Scientist: The target is the IraD/Gp25-like domain-containing protein from Desulfurobacterium indicum.

Target sequence: MVEGIEDLRQRVRIVLETPKGFDPHRPEFGSNIWQWLDRPFTEAMPNVIAEAYEAIERWITDFKVSQIKVEEANENGRFFFSIRGIWNGEAVEVEV

Starting minibinder sequence: SEEREREFLKLLSRAQATAREFKSVVQSGKKDIKILTRNYNELKKLVPLMKAVGDEDKALIIMYVRIVLDFVKKALDIVKAQ

Folding the sequences together gives this model.
Amino acid sequence: MVEGIEDLRQRVRIVLETPKGFDPHRPEFGSNIWQWLDRPFTEAMPNVIAEAYEAIERWITDFKVSQIKVEEANENGRFFFSIRGIWNGEAVEVEV
Amino acid sequence: SEEREREFLKLLSRAQATAREFKSVVQSGKKDIKILTRNYNELKKLVPLMKAVGDEDKALIIMYVRIVLDFVKKALDIVKAQ
Repeated sequence: MVEGIEDLRQRVRIVLETPKGFDPHRPEFGSNIWQWLDRPFTEAMPNVIAEAYEAIERWITDFKVSQIKVEEANENGRFFFSIRGIWNGEAVEVEV
Repeated sequence: SEEREREFLKLLSRAQATAREFKSVVQSGKKDIKILTRNYNELKKLVPLMKAVGDEDKALIIMYVRIVLDFVKKALDIVKAQ
């Protein structure tokens, strides 16, 4: 169902874009993937992927993530997270 | 060119300094709107400058700076709503 998968995508986007400590009702909600910018980039990216994985695993418990990649969009050279896993018994991919 | 690389690294250094200031705001728990606004405005200015100077092999690090910009924007919006 298109609405179902779009809801999952939006929930994933929200958890990955919200700094921890900024949701007053859930102070541990979110991720701190932003925190690695002051490190050498080759060291930063593995930590960004690990932090994204941990944030989704903690907060989007109906989505069992198997792979996270950074991919380039064909048209504009923009990058996004491609997140693959099992949701409601089905293999899905969400882009955020 | 060596000149463009040096300019890019200067812009990256400014983004990194901004991220360190943002990290300090997050860690202190003192969600100062003035500091967050300064962080937002700096990163918003830096992303297009980095795109203009950087070549193809800089695309991923520029994307990461934009991710940090989005985090700062979200933090600022949350604090303003409180």

Colleague: All the structures are computed models, and the outcomes are predictions drawn from them rather than measurements.

Scientist: What does L60F do in the binder's third helix?

Colleague: It ranks about the same, so the parent sequence stays. Binder Leu60 rests against target Phe41, and the larger phenylalanine also reaches target Met45 and Val70. However, binder Tyr64 loses its contact with Phe41 and its hydrogen bond to the target's Leu37 backbone. The gains and losses may cancel.

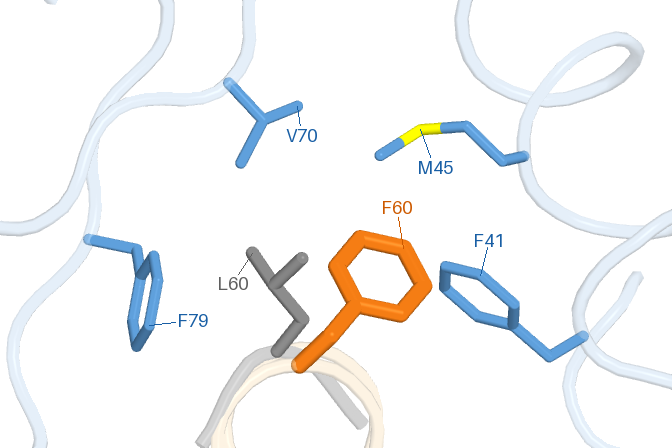
L60F beside target Phe41, Met45 and Val70, with the old side chain gray, the new one orange and target residues blue. Dashes in these pictures mark polar contacts in a single prediction; the discussion ignores those that don't recur across predictions.

Scientist: How about V26I in the first helix with A75F in the third?

Colleague: That mutant ranks worse and is dropped. Binder Val26 and Ala75 both touch target Phe22, and Val26 also meets target Trp34. Bigger side chains may crowd this patch, but the mutant cannot be placed reliably, and neither replacement can be blamed alone.

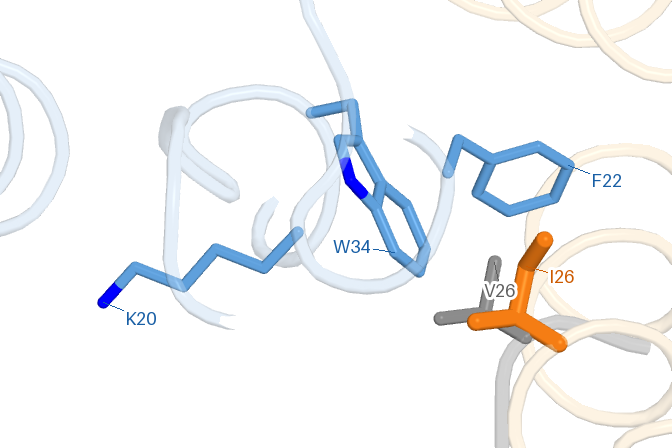
V26I, overlaid on the parent's pose, near target Lys20, Phe22 and Trp34.

Scientist: And A15D, in the first helix?

Colleague: It underperforms badly in silico. Binder Ala15 only grazes target Leu37, and the mutant has no dependable binding geometry. Aspartate may be unwelcome because it brings a negative charge near that greasy leucine and the target's acidic Asp38.

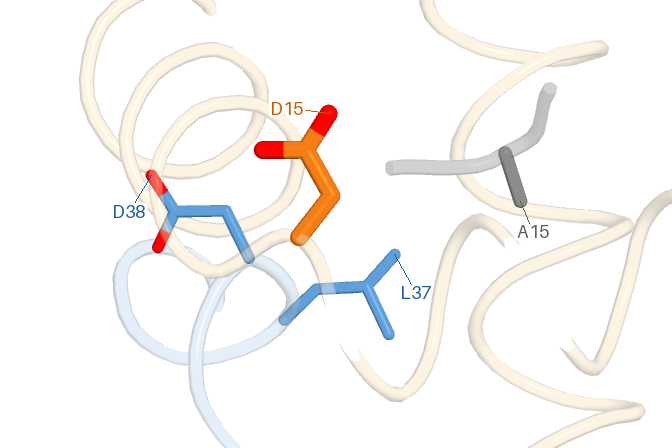
A15D, superimposed on the parent's pose, beside target Leu37 and Asp38.

Scientist: What happens with F71K in the third helix?

Colleague: The modelled interface deteriorates sharply. Binder Phe71 lies across the target stretch from Leu16 to Pro19, plus Ile33 and Trp34. Where lysine would sit is uncertain, but burying its charge among those largely nonpolar contacts is probably costly.

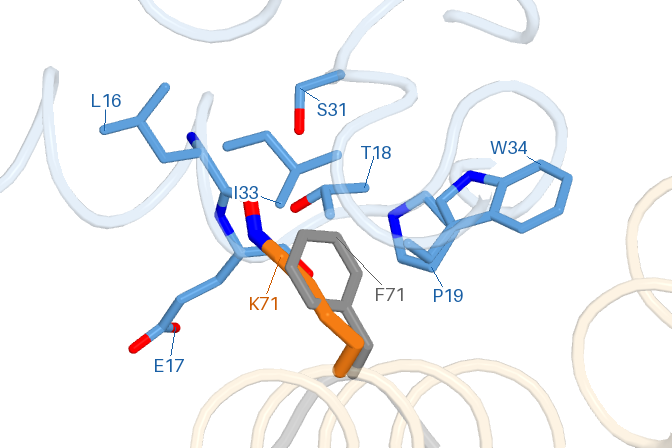
F71K among target Leu16, Glu17, Pro19, Ile33 and Trp34.

Scientist: Suppose L12F in the first helix comes with Y64L in the third.

Colleague: The pair ranks worse. Binder Leu12 has no consistent target contact, whereas Tyr64 hydrogen-bonds to the backbone of target Ile33, Trp36 and Leu37 and nestles against Phe41 and Val48. A leucine side chain cannot make those bonds, but with two replacements and no trustworthy pose, the cause stays open.

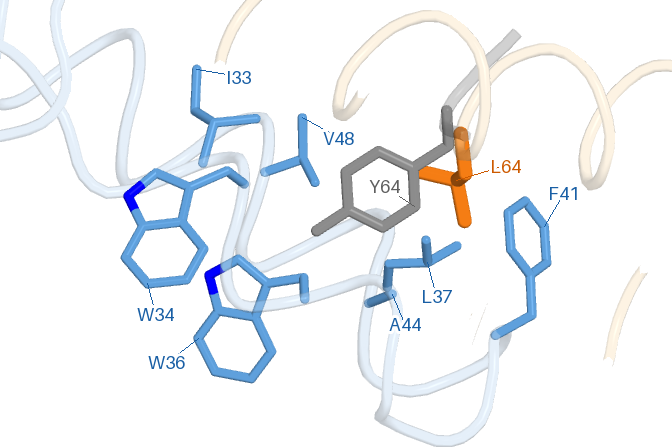
Y64L near target Ile33, Trp36, Leu37, Phe41 and Val48.

Scientist: What about F71L with A75F, a helical turn apart?

Colleague: This mutant ranks far worse. It trims the binder side chain covering target Pro19, Ile33 and Trp34 while enlarging the one facing target Phe22. Both stay hydrophobic, so I suspect shape, though there is no reliable model of the new contacts.

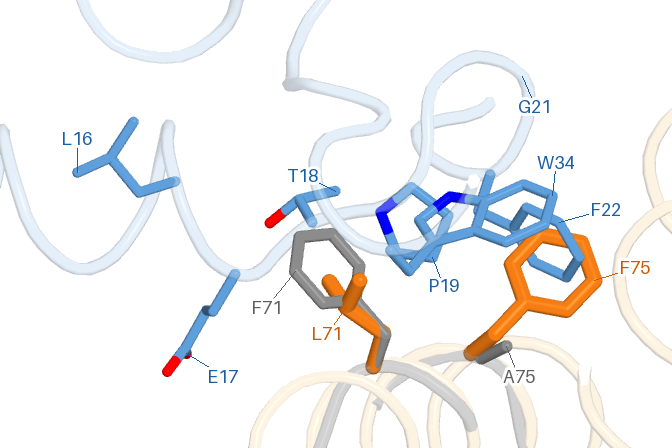
F71L and A75F, laid onto the parent's pose, with target Glu17, Pro19, Phe22 and Trp34.

Scientist: How does K31D, in a binder loop, fare?

Colleague: It underperforms in silico. Binder Lys31 hydrogen-bonds to the backbone of target Gly21 and leans on target Phe22. The mutant's placement is unclear, but aspartate is short and cannot donate that bond, so it plausibly gives up both interactions.

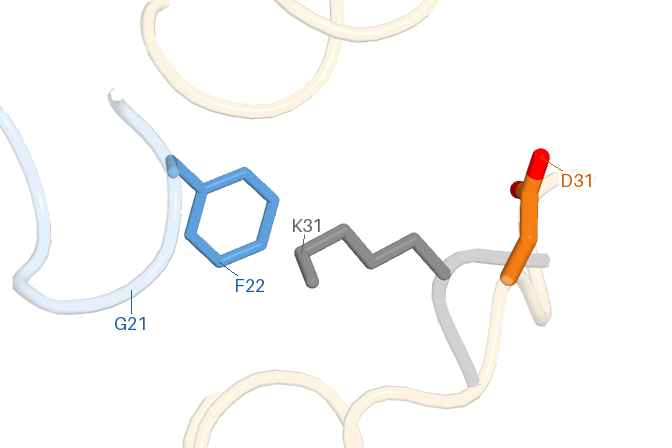
K31D, overlaid on the parent's pose, next to target Gly21 and Phe22.

Scientist: And F22N in the binder's first helix, together with F71L?

Colleague: The modelled interface deteriorates severely, leaving no convincing pose. In the parent sequence, binder Phe22 and Phe71 both press against target Pro19 and Trp34. A polar asparagine and a smaller leucine may leave that patch poorly covered, although their effects cannot be separated.

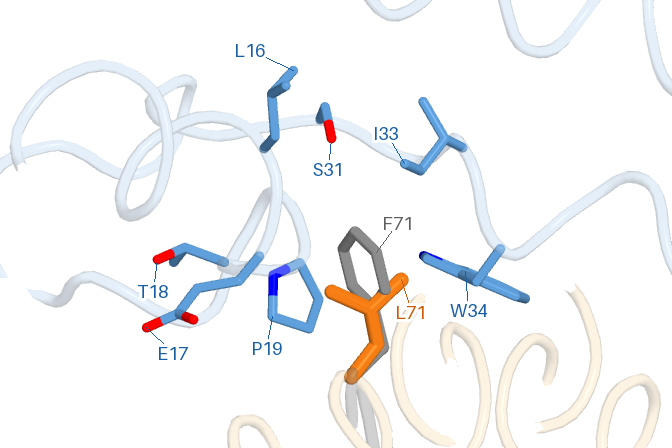
F71L, superimposed on the parent's pose, near target Pro19, Ile33 and Trp34.

Scientist: What comes of Q16R in the first helix with F71R?

Colleague: They rank far worse, and the starting design remains the parent sequence. Binder Gln16 hydrogen-bonds to the target's Leu37 backbone and touches Asp38. Neither arginine can be located with confidence, but the result echoes F71K, suggesting that positive charge is a poor fit at binder position 71.

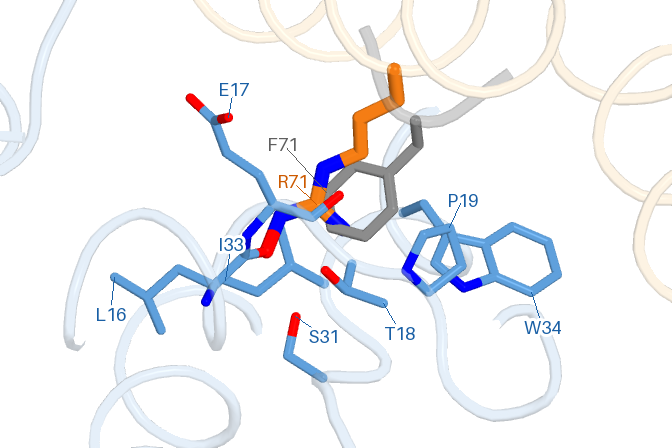
F71R among target Leu16, Glu17, Pro19, Ile33 and Trp34.

Scientist: What does T18V do in the first helix?

Colleague: It ranks better and becomes the parent sequence. Neither threonine nor valine at binder position 18 keeps in contact with the target, so the contacts do not explain the gain. Exchanging a hydroxyl for a methyl group might help the binder's own packing.

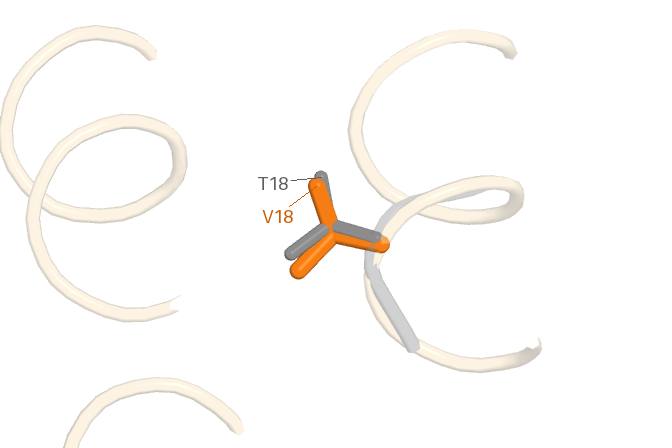
T18V, with no target residue close enough to be drawn.

Scientist: On that background, how does Q16I do?

Colleague: It underperforms heavily in silico and is discarded. Binder Gln16 sits against target Leu37 and Asp38, bonding to the Leu37 backbone. Isoleucine has no polar group and branches close to the main chain, either of which could matter here, but the mutant's pose is too uncertain to tell.

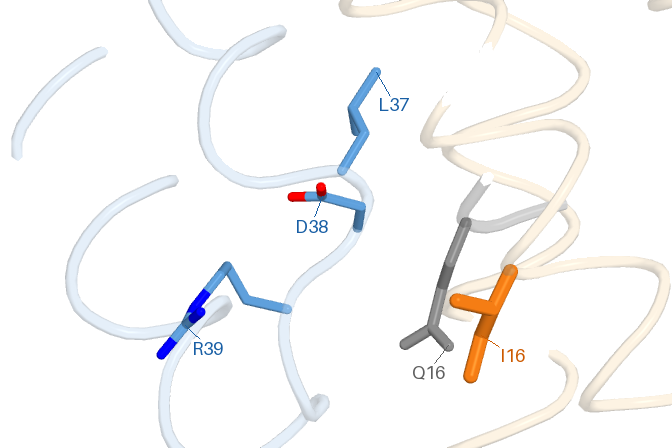
Q16I beside target Leu37, Asp38 and Arg39.

Scientist: Take R20I in the first helix with L60M in the third.

Colleague: The modelled interface deteriorates, so neither is kept. Binder Ile20 still touches target Asp38, but lacks arginine's complementary charge. Binder Met60 keeps target Phe41 and trades Phe79 for Val70. Elsewhere, binder Gln16 and Ala19 lose their hold on target Leu37, and new contacts with target Asp38 and Trp34 apparently do not compensate.

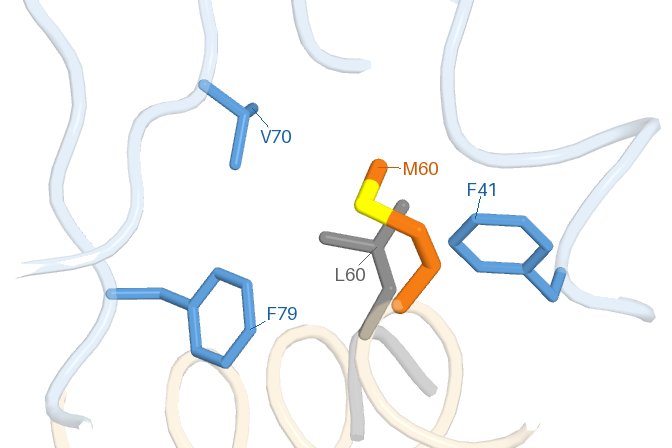
L60M with target Phe41, Val70 and Phe79.

Scientist: What about K31R combined with Y64L?

Colleague: That ranks far worse than the parent sequence. Arginine keeps the charge of binder Lys31 but changes the group that bonds to target Gly21, while leucine removes the hydroxyl that ties binder Tyr64 to the target backbone. Disturbing both sites may be too much, though no credible pose is available to show it.

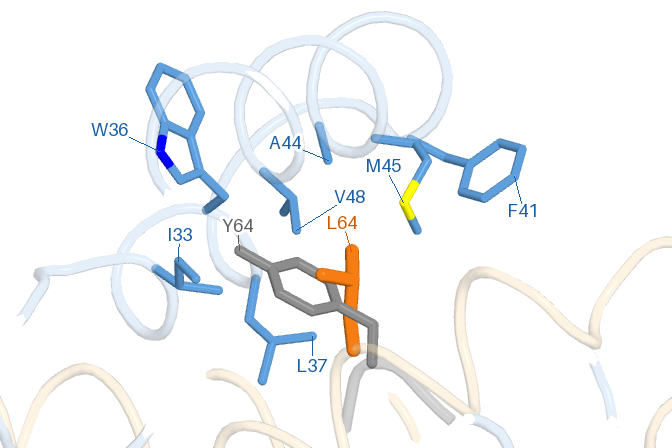
Y64L near target Trp36, Leu37, Phe41, Ala44 and Met45.

Scientist: And V68M with F71I, both in the third helix?

Colleague: This mutant outperforms the parent sequence by a wide margin in silico and takes its place. Binder Val68 touches target Trp34 and Leu37, while Met68 keeps only Leu37. Binder Ile71 covers less than phenylalanine, retaining target Glu17 and Ile33 and adding Leu37. Binder Ala19 now reaches target Asp38, binder Gln27 meets target Trp34, and binder Lys31 bonds to the target's Phe22 backbone, while binder Gln16 loses its contacts.

The pair may let the helices settle differently, but neither earns the credit alone. Evidently position 71 need not be aromatic, and the Gln16 hydrogen bond is dispensable in this setting.

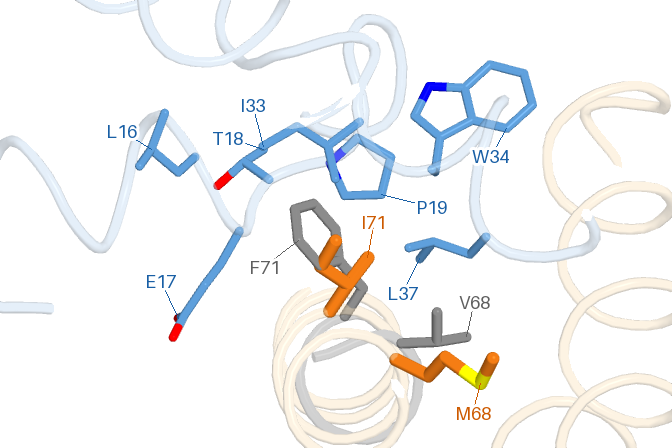
F71I and V68M with target Glu17, Ile33, Trp34 and Leu37.

Scientist: What does R66E do in the same helix?

Colleague: The ranking is essentially unchanged, so binder Arg66 stays. It hydrogen-bonds to the backbone of target Phe79, whereas glutamate makes no lasting target contact. A salt bridge appears between binder Asp70 and target Arg13, perhaps offsetting the loss.

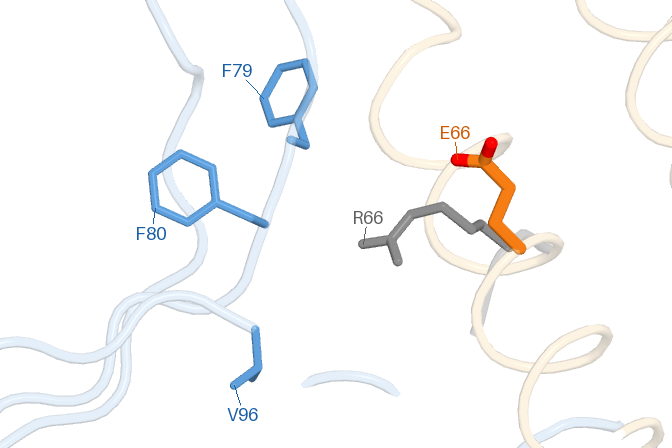
R66E near target Phe79, Phe80 and Val96.

Scientist: How does Y64L fare by itself on this parent sequence?

Colleague: The modelled interface improves, and the replacement is carried forward. Here binder Tyr64 bonds to the backbone of target Trp36, Leu37 and Arg39. Leucine gives up those bonds, keeps target Phe41 and Ala44, and adds Met45, a nonpolar patch that seems to suit it. Binder Lys31 also bonds to target Gly21 again. The earlier mutants containing Y64L had a second replacement and different parents, and either difference could explain their poorer showing.

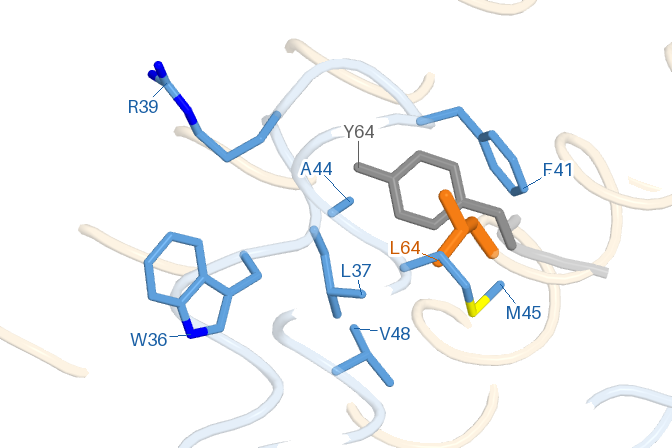
Y64L beside target Leu37, Arg39, Phe41, Ala44 and Met45.

Scientist: What about I67N with M68V, neighbours in the third helix?

Colleague: They rank worse and are not kept. Binder Ile67 sits against target Phe81, which asparagine scarcely reaches. Restoring binder Val68 brings back contact with target Trp34. Binder Gln16 regains target Leu37 and binder Arg20 forms a salt bridge with target Asp38, but binder Lys23 loses target Gln35. Losing hydrophobic cover on Phe81 may contribute, as may undoing Met68.

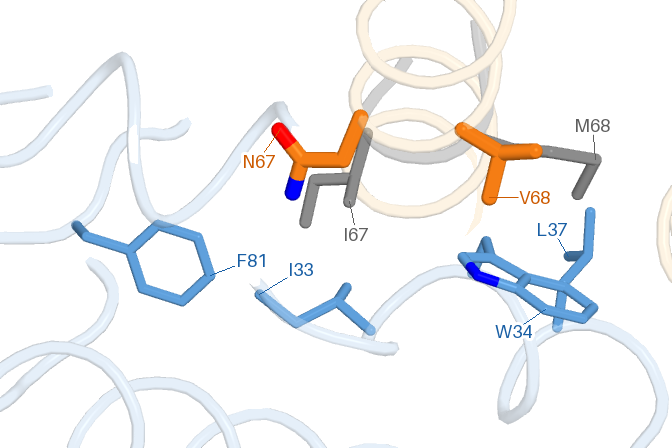
M68V and I67N with target Ile33, Trp34, Leu37 and Phe81.

Scientist: Which design is best overall?

Colleague: The one carrying T18V, Y64L, V68M and F71I. It ranks far better than the start, and its interface is predicted with confidence.

Final sequence: SEEREREFLKLLSRAQAVAREFKSVVQSGKKDIKILTRNYNELKKLVPLMKAVGDEDKALIIMLVRIMLDIVKKALDIVKAQ

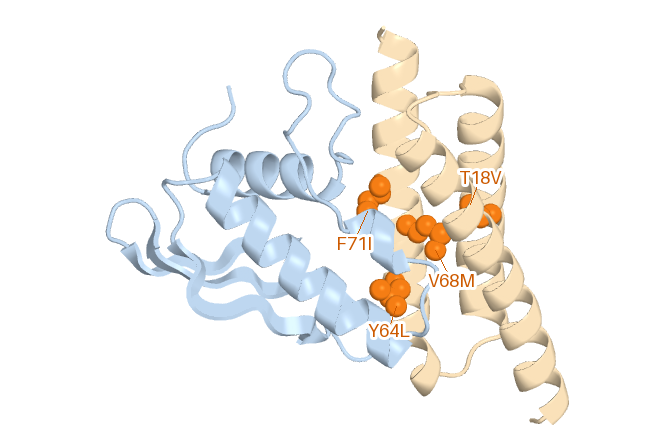
The whole final complex, with the target pale blue, the binder pale orange and side chains that differ from the start as orange spheres.

Scientist: So what does this target want from a binder?

Colleague: The predictions favor a hydrophobic face along the third helix. Binder Leu60, Ile61 and Leu64 gather around target Phe41, binder Met63 and Ile67 cover target Phe81, and binder Met68 and Ile71 meet target Leu37 and Ile33, respectively. Aliphatic side chains serve well at 64 and 71, at least alongside Met68. Binder Ala75, Ile78 and Val79 surround target Phe22.

On the first helix, the models favor nonpolar Phe22 and Val26 against target Trp34, with valine at 18 outside the interface. Polar links come from binder Lys23, which pairs with target Asp38 and bonds to the Gln35 backbone, and from the binder's loop Lys31, which reaches target Gly21.

The predictions argue against aspartate at binder positions 15 and 31, isoleucine at 16 and positive charge at 71. Extra bulk at 75 and polar residues at 22 or 67 also look unfavorable, although that evidence comes only from paired replacements.